The target is a heterokaryon incompatibility domain-containing protein from Monosporascus: MPQGFQHVPLKLDRGIRVLDLLPSRKRGAPLQCKTREVRLGGRKVRYEALSYVWGARTGDCPIVCNDQELLVTPSCRDALIQLRRSFRIRTLWIDAICIDQSDSGAPERNEQVMLMGLIYHNATRVWKIISMLTKAGRSS

The starting binder is a 114-residue nanobody: QVQLVESGGGLVQAEGSLRLSCLVSGDYFEFYLMGWYRQAPGKQREFVARINYDGTAKYADSVRGRFTISKDNSKKTLYLQMGSLQPEDTAVYYCRLVSLYAYWGQGTQVTVSS

This is the structural model for those sequences.
């Protein structure tokens, strides 16, 4: 199995990670992103948040985050494909990526979970994600 | 659909060299994140080397300075040049490609005799 994905620990009081989704004109190109820490509620902090309709499931879809392979759910991958811009970075917050899911990250994760209401409140937009891969008799 | 075909494995004496190749069928070859992994008997598959779309390479500490990853976009082929081979390098070597999905090759055996 590949090496586990690792975040750089958060350092700021009320710090959160945001995810800069790199642009691509090629829909089939790998999803590439980089995280950076920002202070929640800080001046000039702008991000859009993703909200999932489905519950979290074990992910097997790769993205490239901070030059590391990170597995995400099909729903997350599909949302990122749809949100990726052709020429500009899109700055996102996604709990599955921006919150450290590792065992050693549990103290940080607990603090981030307590902040989630504020994280969604401070987002410039919240995207409600519905699977686009459902084929139960639907067109296209 | 993407298909990966490795070649170049074999039996080699310690301190010898081998070049592995991975031929990739698929669009967007130049944009893929690609790499080599290996699995020795009874061990977990481990990272060996990867190359980003811009040609920047990363290596596991155990192979740095001895192995070189490269690619040829026109031939849609990923390479691993392995030098100064040691018995510890004995493993099945797998090509891995990351696009919207991850793909593994079938693997090629490398055996380094003392």
């Amino acid at each position: 199995m590949p090496q586990g994905f690792q975040h750089v620990p958060l350092k700021l009081d009320r710090g959160i990670r945001v995810l800069d989704l790199l642009p691509s004109r090629k829909r089939g190109a790998p999803l590439q992103c980089k995280t950076r820490e920002v202070r929640l509620g800080g001046r000039k902090v702008r991000y859009e948040a993703l909200s999932y309709v489905w519950g979290a499931r074990t992910g097997d879809c790769p993205i490239v985050c901070n030059d590391q392979e990170l597995l995400v759910t099909p729903s997350c991958r599909d949302a990122l494909i749809q949100l990726r811009r052709s020429f500009r970075i899109r700055t996102l917050w996604i709990d599955a990526i921006c919150i450290d899911q590792s065992d050693s990250g549990a103290p940080e994760r607990n603090e981030q979970v307590m902040l989630m209401g504020l994280i969604y409140h401070n987002a410039t937009r919240v995207w409600k994600i519905i699977s686009m891969l459902t084929k139960a008799g639907r067109s296209s | 659909q993407v298909q990966l075909v490795e070649s170049g494995g074999g039996l080699v004496q310690a301190e010898g060299s081998l070049r592995l190749s991975c031929l990739v069928s698929g669009d967007y070859f130049e944009f893929y994140l690609m790499g080599w992994y290996r699995q020795a008997p009874g061990k977990q598959r481990e990272f060996v080397a990867r190359i980003n779309y811009d040609g920047t390479a990363k290596y596991a500490d155990s192979v740095r300075g001895r192995f070189t990853i490269s690619k040829d976009n026109s031939k849609k082929t990923l390479y691993l040049q392995m030098g100064s081979l040691q018995p510890e390098d004995t493993a099945v070597y797998y090509c891995r490609l990351v696009s919207l999905y991850a793909y593994w090759g079938q693997g090629t055996q490398v055996t380094v005799s003392s």

The site of interest takes in the target's N-terminus, the loop from K26 to Q32, the partly stranded stretch from D60 to L71, and R77, I81 and R84 in or near a helix. Every structure and binding verdict here comes from computation rather than experiment. Residues are numbered sequentially along each chain, not by an antibody scheme, and every change is in the binder.

## Step 1: Two CDR1 tyrosines

The starting design has no reliable placement on the target, so its contacts are unknown. Are Y28→R and Y32→F a predicted gain, loss or wash?

Result: A loss. Adding a charge and removing a hydroxyl leaves the binder unplaced, with no contacts to explain the drop.

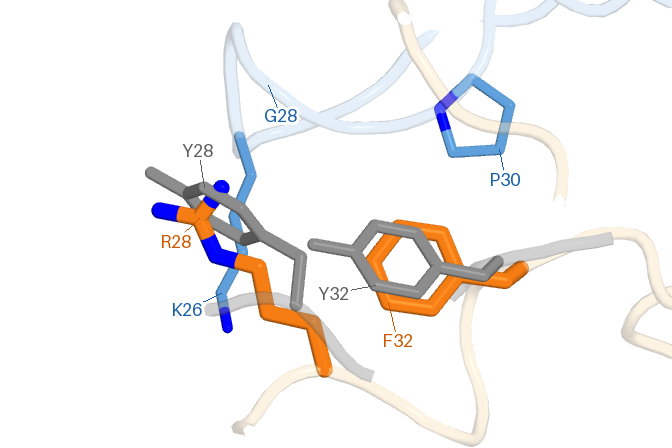
Y28→R and Y32→F near target K26, G28 and P30, with old side chains gray, new ones orange and target residues blue. Dashes in these pictures mark polar contacts in a single prediction; the discussion ignores those that don't recur across predictions.

## Step 2: Positions 28, 31 and 99

Do Y28→F and F31→I in CDR1, with S99→H in CDR3, make the starting design a weaker predicted binder?

Result: Yes, weaker. The placement is still too uncertain to suggest why, and the starting design stays.

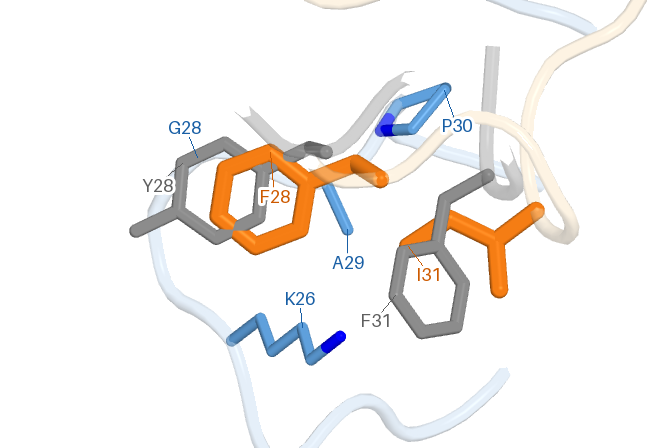
Y28→F and F31→I beside target K26, G28, A29 and P30.

## Step 3: Methionines and a glutamine

Y28→M and F31→M replace rings with flexible chains, and L100→Q adds an amide to CDR3. Does this variant retain, exceed or fall short of the starting design's predicted binding?

Result: It exceeds it and becomes the best design so far, now with a defined pose. M28 lies against target K26, G28 and A29. M31 meets target A29 and P30 and makes a backbone hydrogen bond to target Q32. Q100 rests on target G28 and A29 and hydrogen-bonds to the backbone of target R27 and A29.

Methionine may mould to this loop more easily than a ring, and glutamine offers hydrogen bonds that a leucine side chain cannot. No single change can be given the credit.

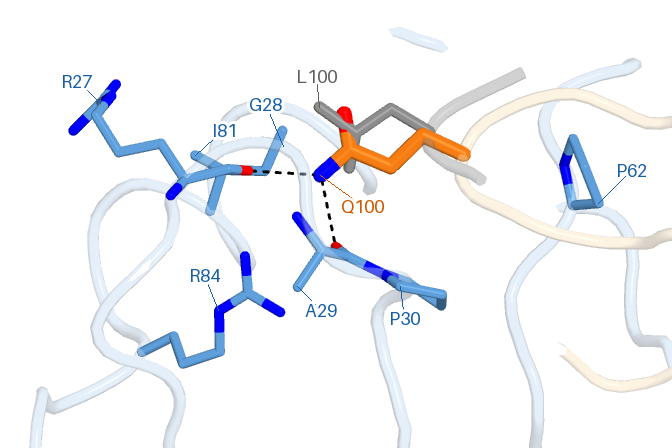
L100→Q among target R27, G28, A29 and I81.

## Step 4: Three aromatic rings

M28→Y, M31→F and Q100→Y replace the three residues just fitted against the target's K26 to Q32 loop. Is predicted binding impaired?

Result: Yes, severely, and the pose becomes uncertain. This is the starting design with tyrosine at 100, so tyrosine apparently cannot stand in for the step 3 changes.

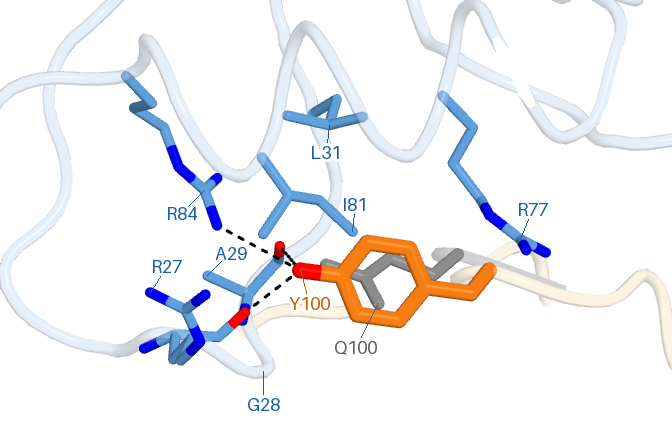
Q100→Y near target R27, G28, A29 and I81.

## Step 5: Positions 52, 56 and 98

N52 hydrogen-bonds to target D67, which T56 only grazes, and V98 sits against target P62 and E69. Are N52→K, T56→N and V98→I a computed gain, loss or wash?

Result: A large loss, with no dependable pose. Lysine near aspartate looks attractive, but it may be too long to replace the asparagine bond, or isoleucine may crowd its neighbours.

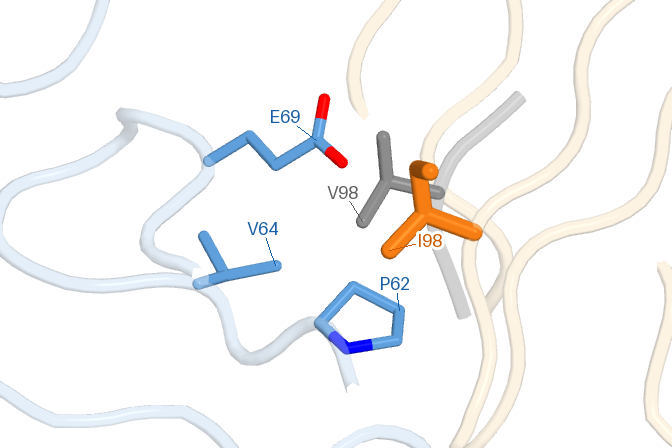
V98→I beside target P62, V64 and E69.

## Step 6: Positions 33 and 100

L33 contacts target V64, and Q100 bonds to the target's loop backbone. Do L33→V and Q100→L weaken predicted binding?

Result: Yes, greatly. Both methionines remain, yet the binder has no settled position. The missing amide is a plausible cause, though valine's shorter reach could also matter.

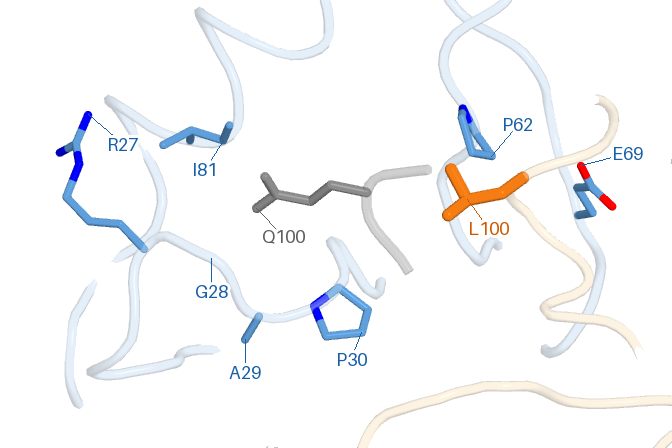
Q100→L, overlaid on the earlier pose, near target R27, G28 and A29.

## Step 7: Positions 32, 52 and 53

Y32 leans on target P30, N52 bonds to target D67, and Y53 meets target L22 and Q32. With Y32→K, N52→F and Y53→L, does modelled binding match, exceed or fall short of the best design so far?

Result: It falls far short, and the placement is unclear. Giving up two tyrosine contacts and a hydrogen bond together probably costs too much.

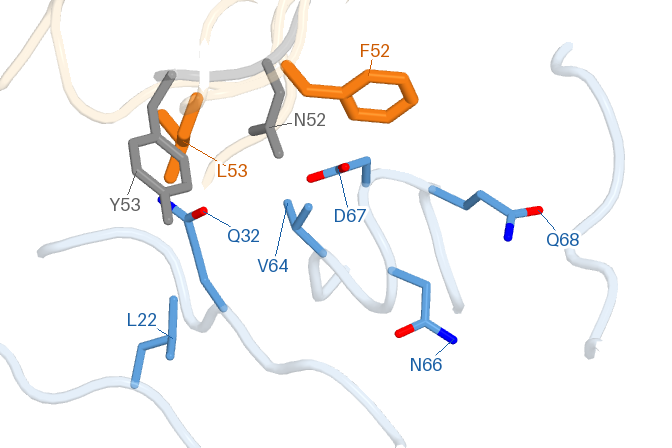
N52→F and Y53→L, overlaid on the earlier pose, with target L22, Q32 and D67.

## Step 8: Positions 58, 98 and 99

K58 brushes target Q3, S99 skims target P30 and P62, and V98 presses on target P62 and E69. Is computed binding impaired by K58→N, V98→A and S99→E?

Result: Yes, heavily, leaving no trustworthy pose. Alanine may open a gap, and the added negative charge may sit poorly near target E69.

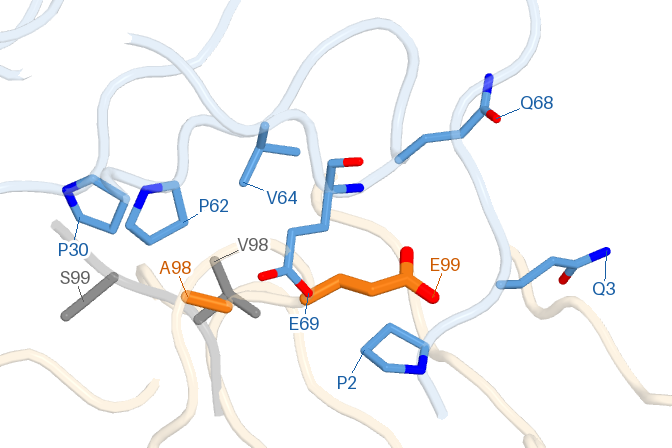
V98→A and S99→E, overlaid on the earlier pose, with target P30, P62, V64 and E69.

## Step 9: Glycine, leucine and proline

N52→G, Y53→L and V98→P alter the residues facing target D67, Q32 and P62, respectively. Is the prediction a gain, loss or wash?

Result: A large loss, and the binder cannot be placed reliably. Glycine loosens a backbone and proline constrains it, so the loops may change shape as well as lose contacts.

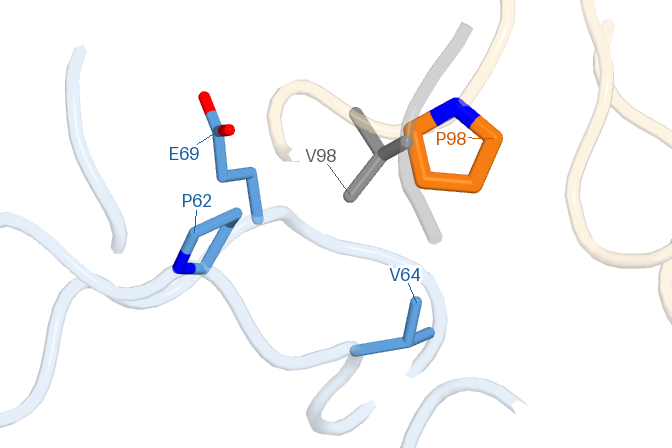
V98→P next to target P62, V64 and E69.

## Step 10: Positions 58 and 99

K58 only just reaches target Q3, and S99 is similarly loose against target P30 and P62. Do K58→Y and S99→K make a weaker predicted binder?

Result: Yes, much weaker, without a clear pose. Such faint contacts do not explain the drop, though the bulkier replacements may lack room.

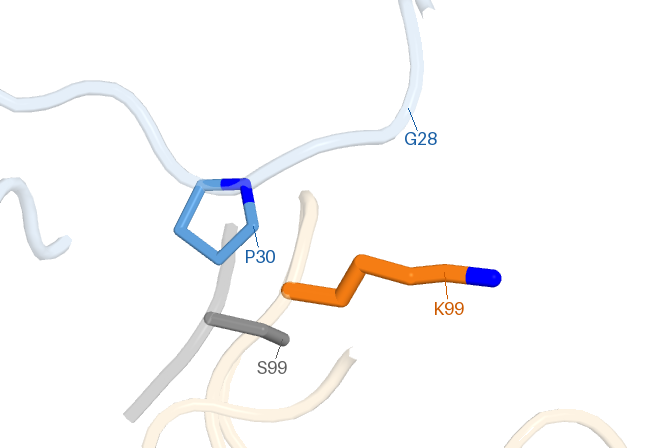
S99→K near target G28 and P30.

## Step 11: Positions 53, 58 and 99

Y53→H changes the ring against target L22 and Q32, while K58→A and S99→Q revisit those two light contacts. Does expected binding match, exceed or fall short of the best design so far?

Result: It falls far short, and the pose is unresolved. Histidine may cover less surface than tyrosine, or glutamine may be too large at 99.

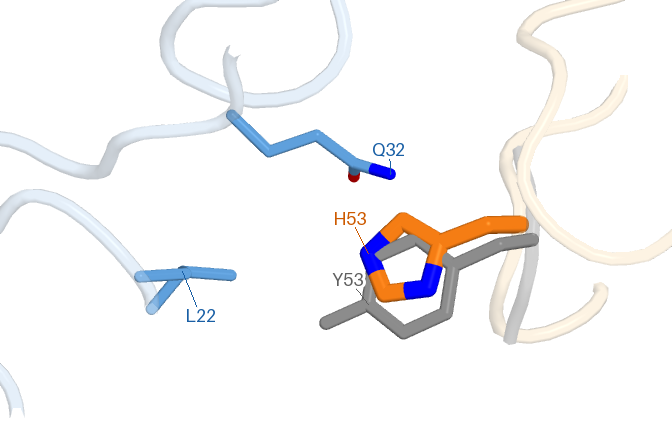
Y53→H, overlaid on the earlier pose, beside target L22 and Q32.

## Step 12: One change in each CDR

M28 lies along target K26, G28 and A29, N52 bonds to target D67, and V98 meets target P62 and E69. Is modelled binding impaired by M28→L, N52→F and V98→H?

Result: Yes, badly, with no credible placement. Leucine is a mild substitution, so the rings at 52 and 98 are likelier causes, although neither is tested alone.

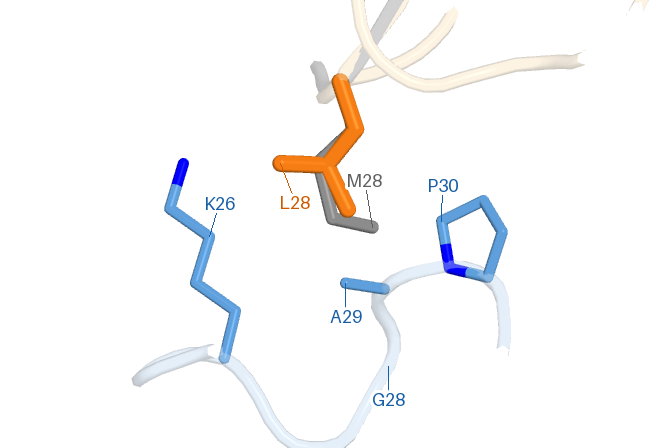
M28→L, overlaid on the earlier pose, with target K26, G28, A29 and P30.

## Step 13: Three CDR3 positions

R96 forms a salt bridge with target E69, V98 contacts target P62 and E69, and Y101 grazes target P62 and R77. Are R96→F, V98→I and Y101→A a predicted gain, loss or wash?

Result: A large loss, and the pose is in doubt. Phenylalanine offers neither charge nor a hydrogen bond, which may leave target E69 without a polar partner.

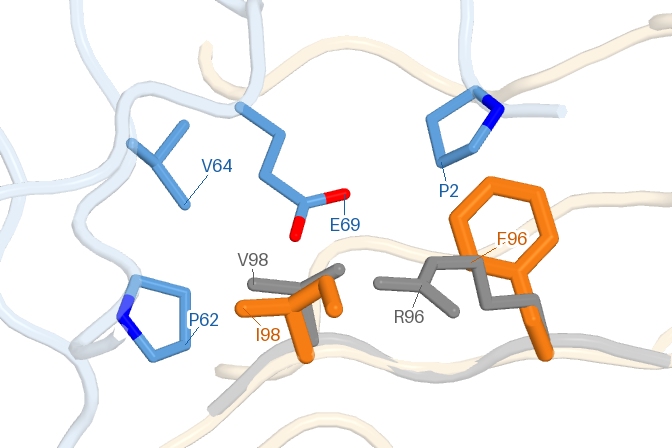
V98→I and R96→F, overlaid on the earlier pose, with target P2, P62, V64 and E69.

## Step 14: Positions 50, 96 and 102

R50 hydrogen-bonds to the backbone of target D67, R96 pairs with target E69, and A102 scarcely reaches target P62 and E69. Do R50→K, R96→Y and A102→Y weaken predicted binding?

Result: No, it is predicted to be far stronger, and all three changes carry forward. K50 takes over the salt bridge to target E69, and both tyrosines touch that glutamate and hydrogen-bond to it. Y102 also covers target P62 and L71.

Elsewhere, binder D27 gains a salt bridge to target K26, L33 reaches target E69 and V98 reaches target V64, while Q100 loses its packing against target A29. The trio probably helps by surrounding the glutamate with polar partners while filling space that alanine leaves empty.

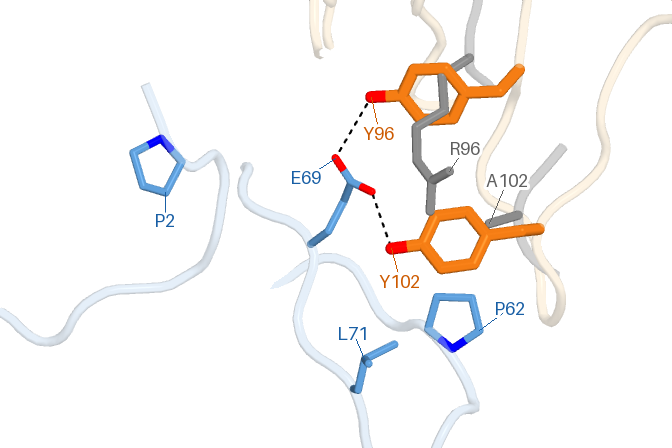
A102→Y and R96→Y with target P2, P62, E69 and L71.

## Step 15: Positions 99 and 101

S99 now lightly brushes target G28, A29, P30 and P62, and Y101 skims target P62 and R77. With S99→N and Y101→F, does computed binding match, exceed or fall short of the best design so far?

Result: It falls far short and loses its defined pose. The contacts offer little explanation, but every variant that enlarges S99 fares worse, which hints at limited room.

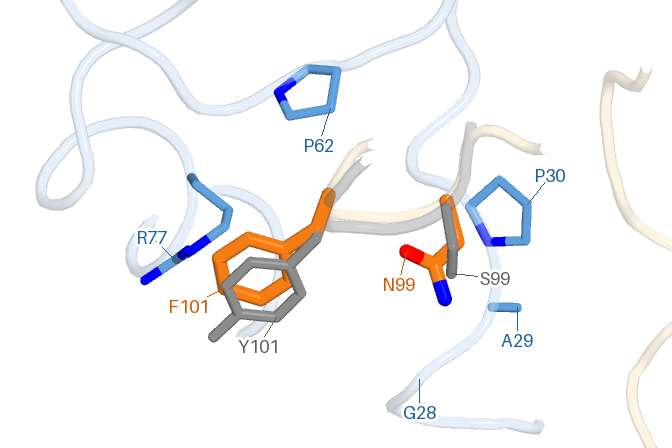
S99→N and Y101→F near target G28, A29, P30, P62 and R77.

## Step 16: Neighbouring CDR3 tyrosines

Y101 makes glancing contact with target P62 and R77, while Y102 covers target P62 and L71 and bonds to target E69. Is predicted binding impaired by Y101→Q and Y102→F?

Result: Not at all; it is enhanced, giving a new best design so far. F102 gives up target E69 and nestles against target M1, P2, P62 and L71, while Q101 merely grazes target P62. Binder Y96 and W104 gain contact with target P2.

In exchange, M31 loses its backbone bond to target Q32, and Y96 and V98 no longer press on target E69, although Y96 keeps its hydrogen bond. A ring without a hydroxyl may better suit this nonpolar patch, but Q101 could contribute too.

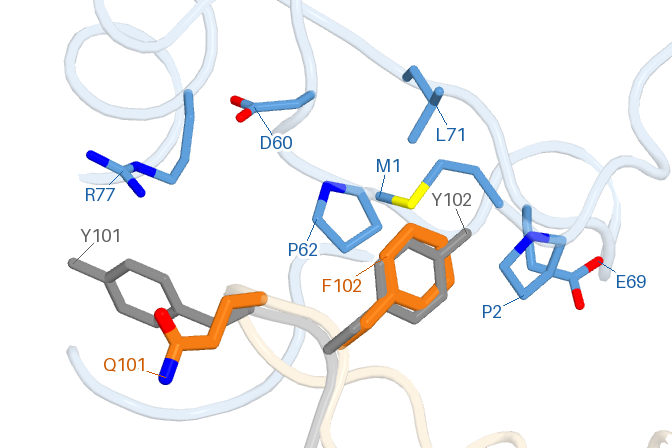
Y102→F and Y101→Q with target M1, P2, P62, E69 and L71.

## Step 17: Positions 52, 53 and 102

N52 bonds to target D67, Y53 rests on target Q32, and F102 occupies the nonpolar patch. Are N52→Y, Y53→F and F102→N a modelled gain, loss or wash?

Result: A large loss, with no firm placement. Small, polar asparagine probably cannot cover the patch, and the bond from position 52 may be lost as well.

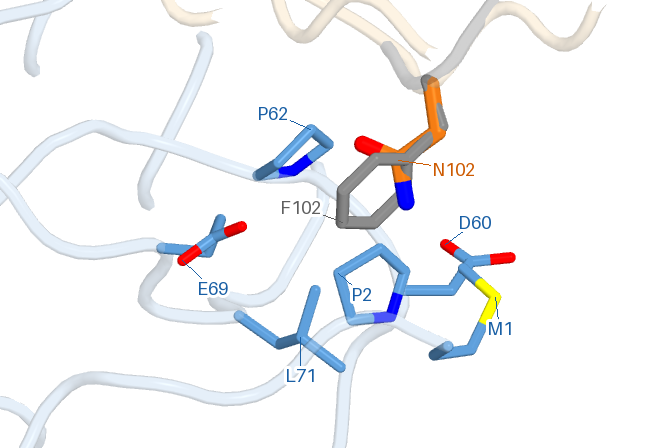
F102→N, overlaid on the earlier pose, with target M1, P2, P62 and L71.

## Step 18: Positions 27 and 53

Binder D27 pairs with target K26, and Y53 contacts target Q32. Do D27→L and Y53→R make a weaker predicted binder?

Result: Yes, far weaker, and its position is uncertain. Leucine cannot form the salt bridge, and arginine may replace the ring poorly; either could explain the loss.

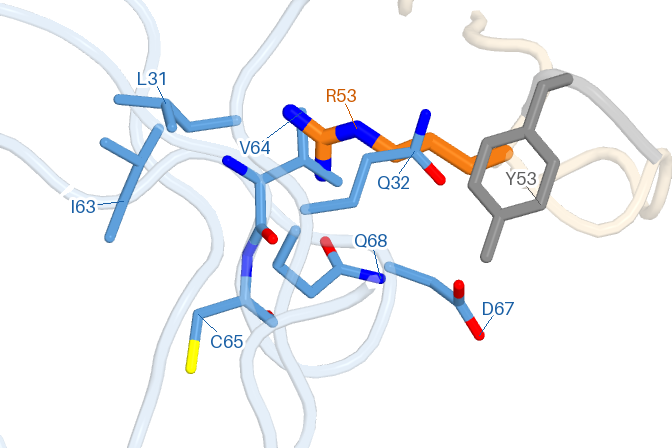
Y53→R, overlaid on the earlier pose, near target Q32, V64 and D67.

## What this target wants

The best design overall comes from step 16, retains the changes of steps 3 and 14 except for tyrosine at 102, and is predicted to bind far better than the start: QVQLVESGGGLVQAEGSLRLSCLVSGDMFEMYLMGWYRQAPGKQREFVAKINYDGTAKYADSVRGRFTISKDNSKKTLYLQMGSLQPEDTAVYYCYLVSQQFYWGQGTQVTVSS

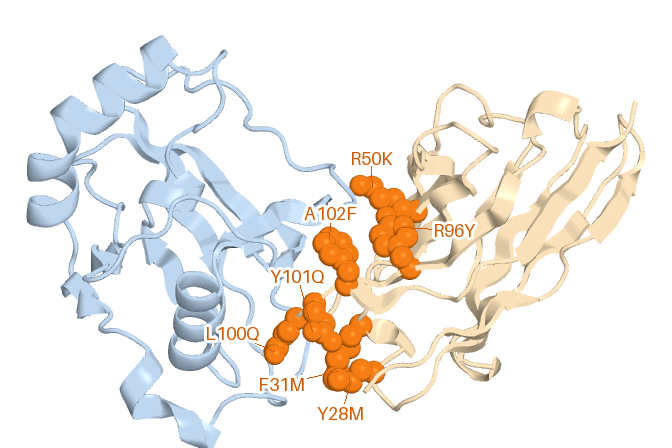
The whole final complex, with the target pale blue, the binder pale orange and side chains that differ from the start as orange spheres.

Along the target's K26 to Q32 loop, the predictions favor an acid at binder position 27, flexible methionines at 28 and 31, tyrosines at 32 and 53, and a glutamine at 100 that bonds to the target backbone.

At target D67, Q68 and E69, they favor polar partners: a short amide at binder position 52, lysine at 50 and a hydrogen-bonding tyrosine at 96. Over target M1, P2, P62, V64 and L71, they favor nonpolar cover from binder F102, V98 and L33, with framework Y37 and W104 against target P2.

The predictions disfavor variants that replace binder N52, Y53 or V98, enlarge S99, remove the amide at 100 or the acid at 27, or put a small polar residue at 102. Because changes always come in groups, each of these preferences is an inference from combinations.